User: How can a nanobody cover a patch of exposed aromatic and aliphatic side chains while accommodating the charges around it? My target is the molybdopterin synthase sulfur carrier subunit from Actinomycetota.

Target: MSVKVRIFYPELRRLVDSPDEVRVSGATVGECLADLAERYPGAGKLLLDARGHLLPQVYVFVNMESMYKADLARAVTAKDELIIAVLASGG

Starting nanobody: QVQLVESGGGLVRTGGSLRLSCAASGSGLRPFSFKWYRQAPGLQREWIATIIGRDVVEYASSVEGRFTGSRENEETVYLYLNNLEPEDTAVYYCEVSDLDNYRTYWGQGTQVTVSS

Backbone model:
Amino acid sequence: MSVKVRIFYPELRRLVDSPDEVRVSGATVGECLADLAERYPGAGKLLLDARGHLLPQVYVFVNMESMYKADLARAVTAKDELIIAVLASGG
Amino acid sequence: QVQLVESGGGLVRTGGSLRLSCAASGSGLRPFSFKWYRQAPGLQREWIATIIGRDVVEYASSVEGRFTGSRENEETVYLYLNNLEPEDTAVYYCEVSDLDNYRTYWGQGTQVTVSS
Repeated sequence: MSVKVRIFYPELRRLVDSPDEVRVSGATVGECLADLAERYPGAGKLLLDARGHLLPQVYVFVNMESMYKADLARAVTAKDELIIAVLASGG
Repeated sequence: QVQLVESGGGLVRTGGSLRLSCAASGSGLRPFSFKWYRQAPGLQREWIATIIGRDVVEYASSVEGRFTGSRENEETVYLYLNNLEPEDTAVYYCEVSDLDNYRTYWGQGTQVTVSS
């Protein structure tokens, strides 16, 4: 079971070989991000702090709707699309 | 092909309000991120606001509290300009980012003129 990932985070895109075709495994947002970090060395540091919380500048969307940053337990399915974005400098 | 149209600019007195619109359309376009910029004569383009996905909005400190961005639907965002001052006079531009191909597109801009 795989979940499609869209990456609007330039540093993260540079770590991924085919950034337009990324898929990860997981039943929750948190599991999907963990799978992404395992597949692409360095991705975890771009997404999570040492305690496993999303970095302040990182936003995750499920089907265009933002996830509250503490809600990594949110369920996802293969029909969902995860979008990872970062705030622009100065915003 | 993609079309991006800003509208809603005009002439307004100090203290007035305007609503700007940015409408993006095109075959295969799935808008994700809309950004508002402005450029006054002789100045560099200034970032004002970013609307990401359905519900995340960030503002430049120069306009926070006076300007409000919102997303009407997948293709259209608004920027509400309140308590306008002469220094807000500028051409306002919208930029849209496509979810599928990550390309960005700009409109031609809409003029806002604030008189004293």

Advisor: Burying nonpolar surface generally pays, provided nearby charges keep water or find partners. Every structure and binding effect here is computed, not measured. Numbering runs sequentially along each chain, and all mutations are in the binder.

User: Should I expect S97T+N101T to boost binding?

Advisor: Yes, a boost is predicted. In CDR3, S97 only grazes target F8, whereas threonine packs against it, plausibly through its extra methyl group. Position 101 makes no steady contact either way. Binder T50 also gains contact with target L87, and binder R54 pairs backbones with target M67. This design becomes the parent sequence.

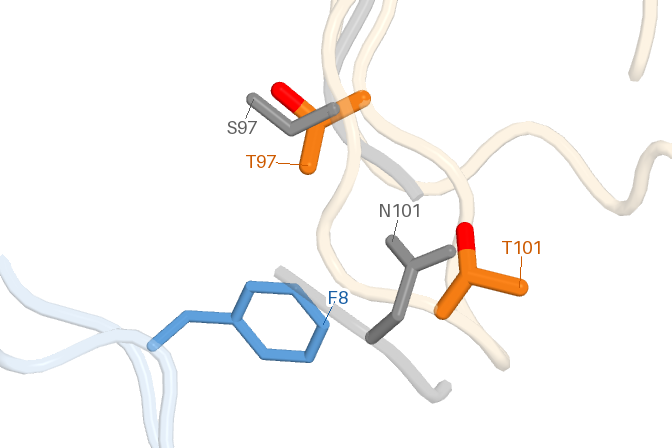
S97T+N101T and target F8, with old side chains gray, new ones orange and target residues blue. Each close-up shows one of several predicted models, with close polar atoms joined by dashes; the description keeps to bonds found in a majority of the models.

User: R30E+F32G+L99V: good idea or bad idea for binding?

Advisor: Bad idea; predicted binding drops sharply, and no reliable pose emerges. In the parent sequence, CDR1's R30 forms a salt bridge with target E81, while binder F32 and L99 both cover target F8 and I83. Reversing that charge and shrinking both hydrophobic side chains could each hurt.

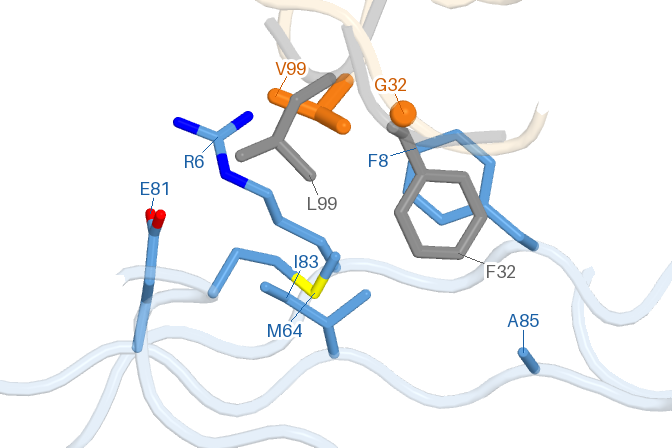
L99V+F32G laid onto the earlier pose, near target F8 and I83.

User: Is the interaction likely to be reinforced by V57T+E58N?

Advisor: Yes, likely reinforced. In CDR2, T57 brushes target L87, where valine has no steady contact, and N58 packs against L87 as glutamate does. Losing a charge beside a leucine may help, though the contacts explain little. Both mutations join the parent sequence.

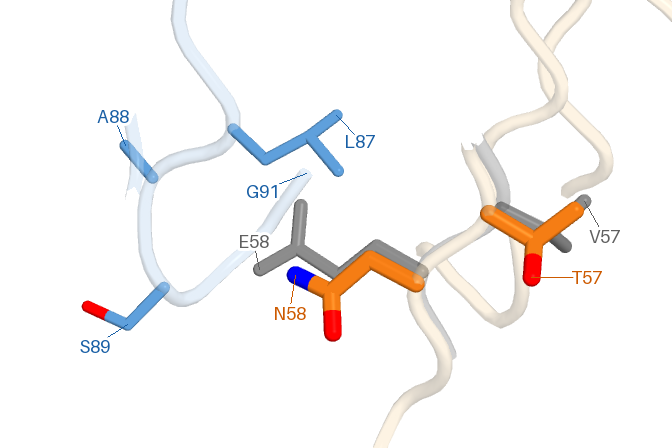
E58N+V57T near target L87, A88 and S89.

User: How does N58V+Y102H fare against the parent sequence?

Advisor: Much worse in prediction, with no trustworthy pose. Binder N58 rests on target L87, and CDR3's Y102 spans target F8, R13 and D20. A smaller histidine ring may cover that stretch poorly, but either mutation could be responsible.

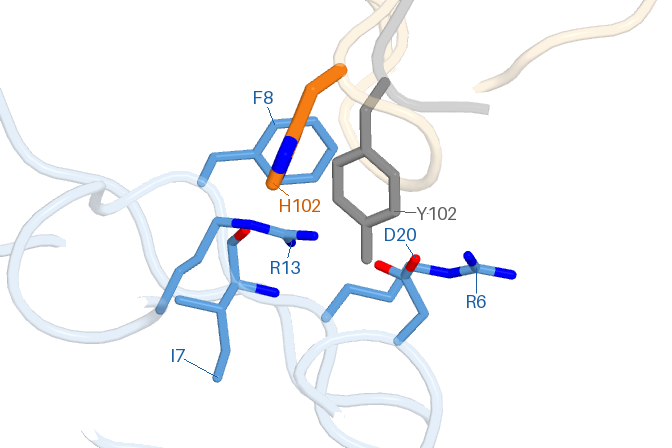
Y102H laid onto the earlier pose, near target F8, R13 and D20.

User: I'm tempted to drop R54F+L99Q. Would I miss a better binder?

Advisor: No, drop it; computed binding declines steeply. Binder F54 keeps arginine's contacts with target M67 and Y68. Q99, however, abandons leucine's packing on target R6, F8 and I83 and its backbone hydrogen bond to R6, touching target M64 instead. The polar glutamine is the likelier culprit.

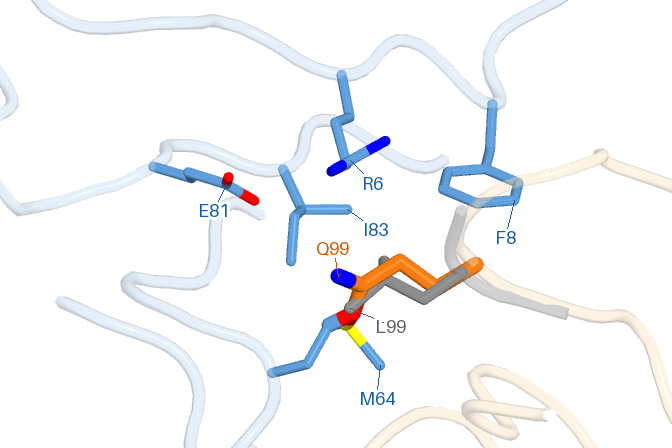
L99Q near target R6, F8, M64 and I83.

User: Does F32Y+N58R weaken or strengthen binding?

Advisor: It weakens predicted binding. Binder Y32 keeps target F8, I83 and A85 but loses M64, so its hydroxyl may suit this nonpolar patch poorly. Binder R58 adds a hydrogen bond to the backbone of target L87, yet the pair still falls short.

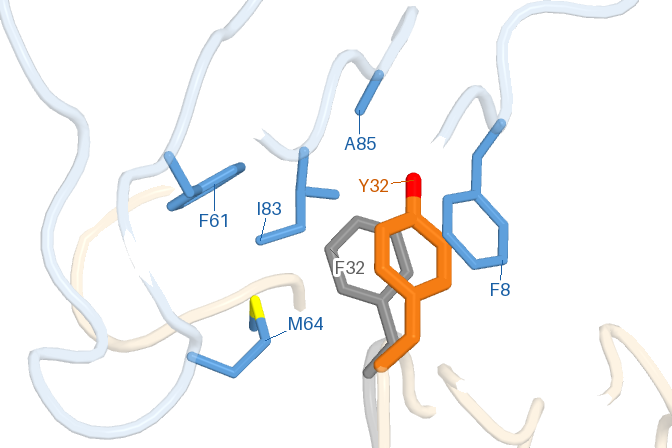
F32Y near target F8, M64, I83 and A85.

User: Should I expect a gain from D55Y+V56I?

Advisor: No, expect a decline. Binder I56 touches the same target residues as valine: Y59, F61, K69 and L87. Binder Y55 stays against target Y68 but forfeits aspartate's salt bridge and hydrogen bond with K69, which probably explains the loss.

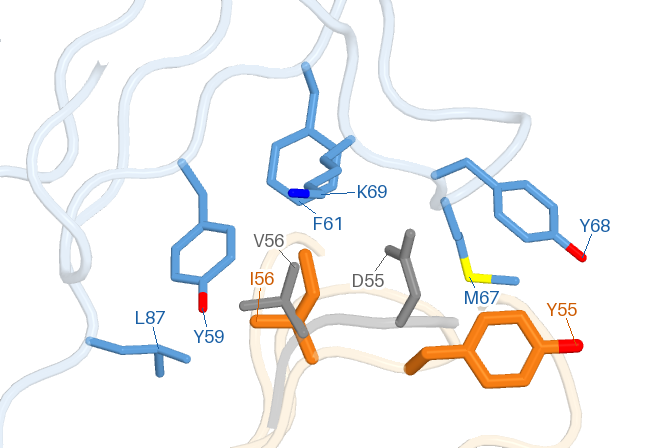
V56I+D55Y near target Y59, F61, Y68 and K69.

User: Is S33A+D100S+T104S a good idea?

Advisor: A bad one; modelled affinity falls a long way. Binder positions 33 and 104 have no steady contact before or after. S100 merely skims target F8, giving up aspartate's salt bridge with target R6, and binder L99 loses its hydrogen bond to R6. The missing charge is the leading suspect.

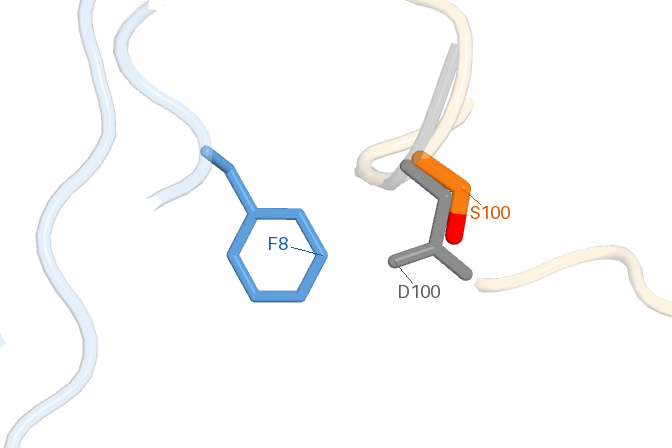
D100S near target F8, with the old binder laid onto the new pose.

User: Is S33A+I52L+R54K likely to reinforce the interaction?

Advisor: Yes, that is the prediction. Binder A33 remains out of contact, L52 keeps isoleucine's packing on target F61 and L87, and K54 keeps arginine's contacts with target M67 and Y68. Binder F32 regains target F61, hinting at a snugger fit, but no single mutation can take the credit. All three enter the parent sequence.

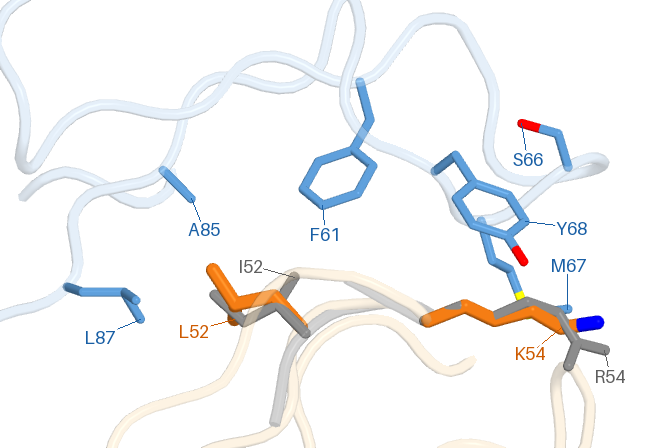
R54K+I52L near target F61, M67, Y68 and L87.

User: Briefly, how does R30T+T50Y compare?

Advisor: It is predicted to fare far worse. Binder T30 loses the salt bridge with target E81. In CDR2, Y50 reaches target A88 as well as L87, but binder V56 comes off L87. Both the lost charge pair and crowding by the ring may contribute.

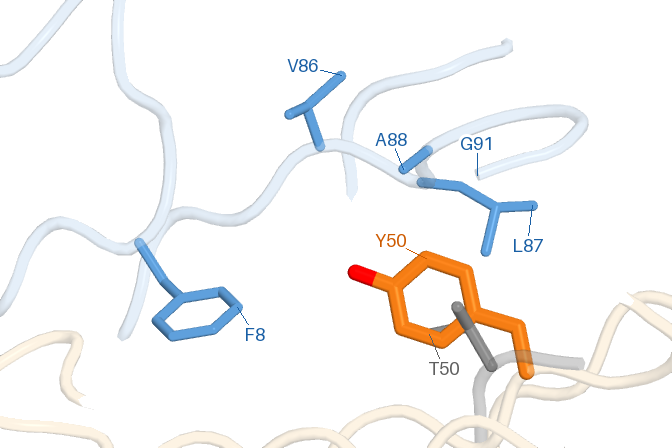
T50Y near target L87 and A88.

User: Would skipping D55A+T57V mean missing a better binder?

Advisor: No, expected binding is much weaker. Binder A55 loses all of aspartate's contacts with target Y68 and K69, and V57 loses threonine's light touch on target L87. As with tyrosine at 55, removing the partner for K69 appears costly.

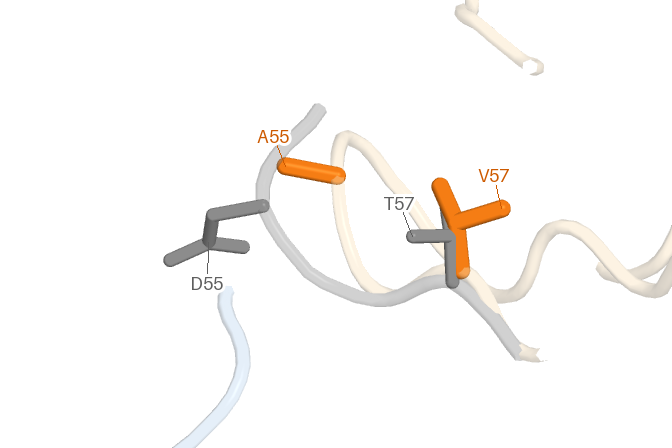
D55A+T57V, with the old binder laid onto the new pose and no target residue close enough to draw.

User: Does L52I+D100I strengthen or weaken binding?

Advisor: It weakens it greatly in the model. The pose shifts, moving binder residue 52 from target F61 toward Y59 and K69, and the salt bridges to target R6 and E81 both vanish. Earlier parent sequences accommodate I52, so losing binder D100 is the more plausible cause.

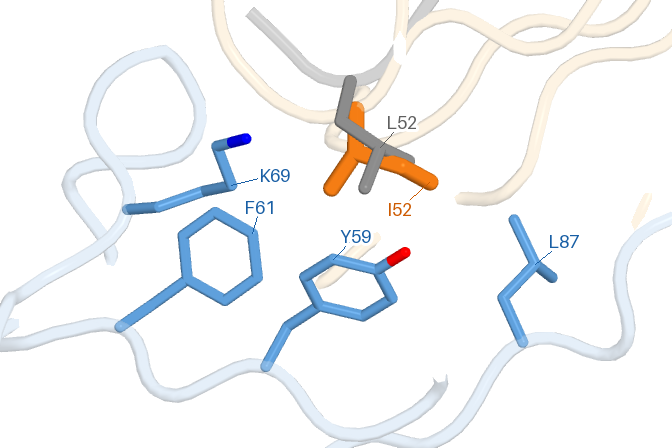
L52I near target Y59, F61, K69 and L87, with the old binder laid onto the new pose.

User: Should I expect F32S+K54Y+Y102L to boost binding?

Advisor: No, expect a large decline. Binder Y54 preserves lysine's contacts, but S32 and L102 each retain only target F8. Serine gives up target F61, M64, I83 and A85; leucine gives up R13, D20 and a hydrogen bond to the I7 backbone. The lost aromatic coverage probably matters most.

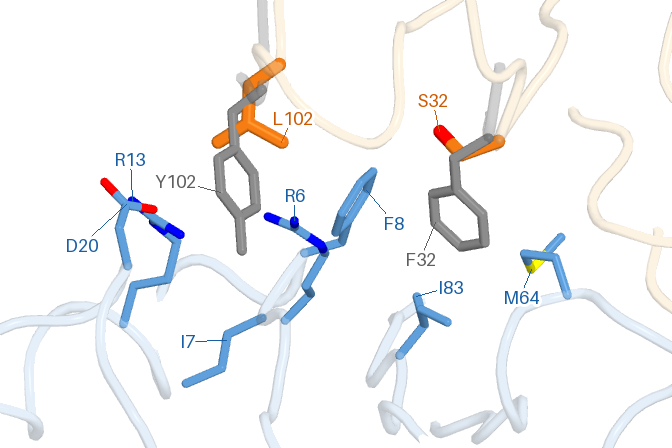
Y102L+F32S near target F8, R13, D20 and I83.

User: F32L+L99K+Y102V: good or bad for binding?

Advisor: Bad, by a wide predicted margin. Binder L32 reaches only target F8 and M64, and V102 only F8, so aliphatic groups seem poor substitutes for these rings. Binder K99 keeps leucine's contacts but brings a positive charge near target R6.

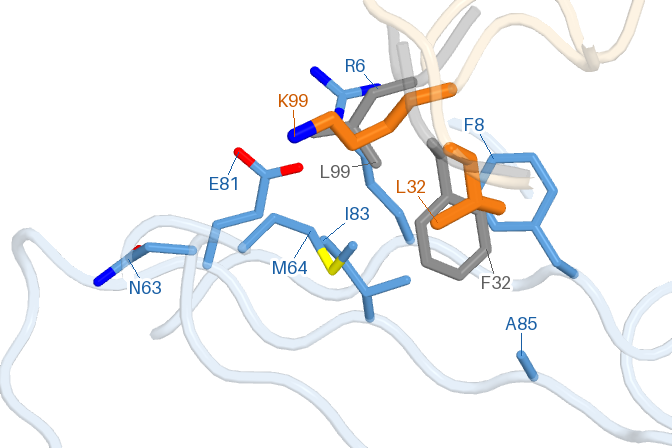
L99K+F32L near target R6, F8, M64 and I83.

User: Is F32L+N58W likely to reinforce the interaction?

Advisor: No, it is likely to undermine it severely. Binder L32 again misses target F61, I83 and A85. Binder W58 stays on target L87, but the pose shifts and binder T50 and V56 leave that residue, perhaps displaced by the bulky indole.

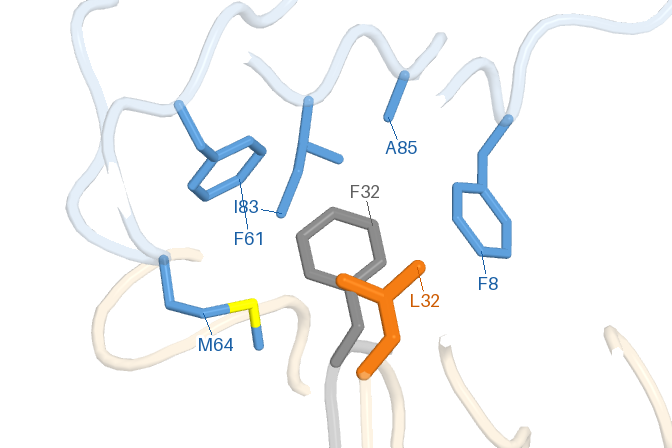
F32L near target F8, F61, M64, I83 and A85.

User: How does G53S+N58L fare?

Advisor: Far worse, by prediction. In CDR2, S53 packs on target F61 and M67, which glycine only grazes, and L58 adds target A88 to L87. Yet binder D55 loses its salt bridge with target K69, and binder Y102 its hydrogen bond to target I7. Replacing glycine might strain the loop, though neither mutation is isolated.

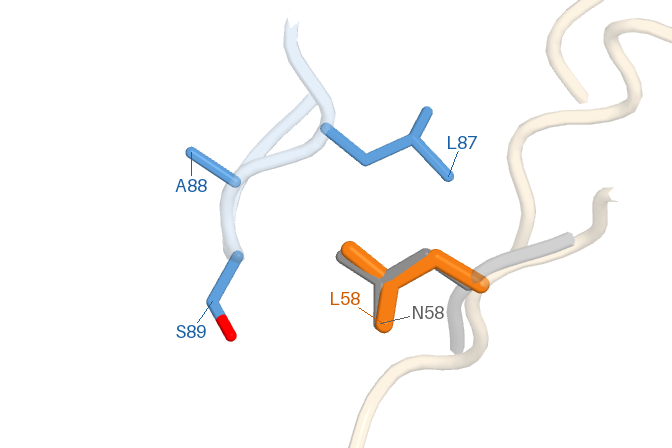
N58L near target L87, A88 and S89.

User: Which design is best overall, and what does this target want?

Advisor: The best carries S33A+I52L+R54K+V57T+E58N+S97T+N101T. It is predicted to bind far better than the start, with a confidently modelled interface.

Final nanobody: QVQLVESGGGLVRTGGSLRLSCAASGSGLRPFAFKWYRQAPGLQREWIATILGKDVTNYASSVEGRFTGSRENEETVYLYLNNLEPEDTAVYYCEVTDLDTYRTYWGQGTQVTVSS

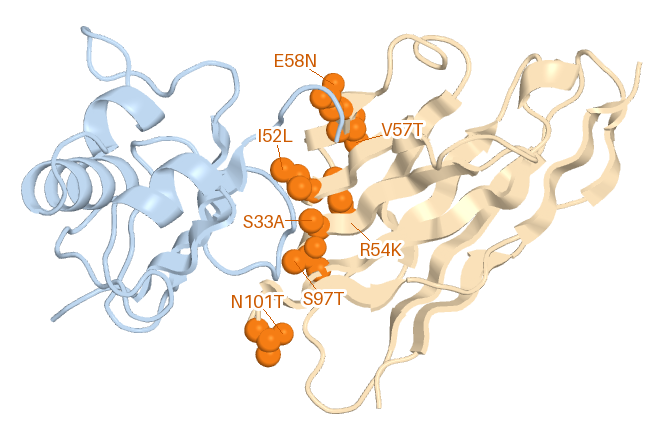
The final complex, with the target pale blue, the binder pale orange and side chains that differ from the start as orange spheres.

The predictions favor a hydrophobic center around target F8, F61 and I83, covered by binder F32 and L99, with T97 alongside and Y102 reaching toward target R13 and D20. Binder L52 and V56 bridge target F61 and L87, while W47 lies against target G90 and G91.

At the rim, they favor complementary charges: binder D100 for target R6, D55 for K69 and R30 for E81. Binder position 54 pairs with target M67 through its backbone, which persists with varied side chains; the best design has lysine there. Near target L87, modest polar residues at binder positions 50, 57 and 58 do best.

They disfavor shrinking the rings at binder 32 and 102, making 99 polar, breaking the salt bridges, or adding bulk at 50, 53 and 58. Because the mutations come in groups, these preferences remain inferences.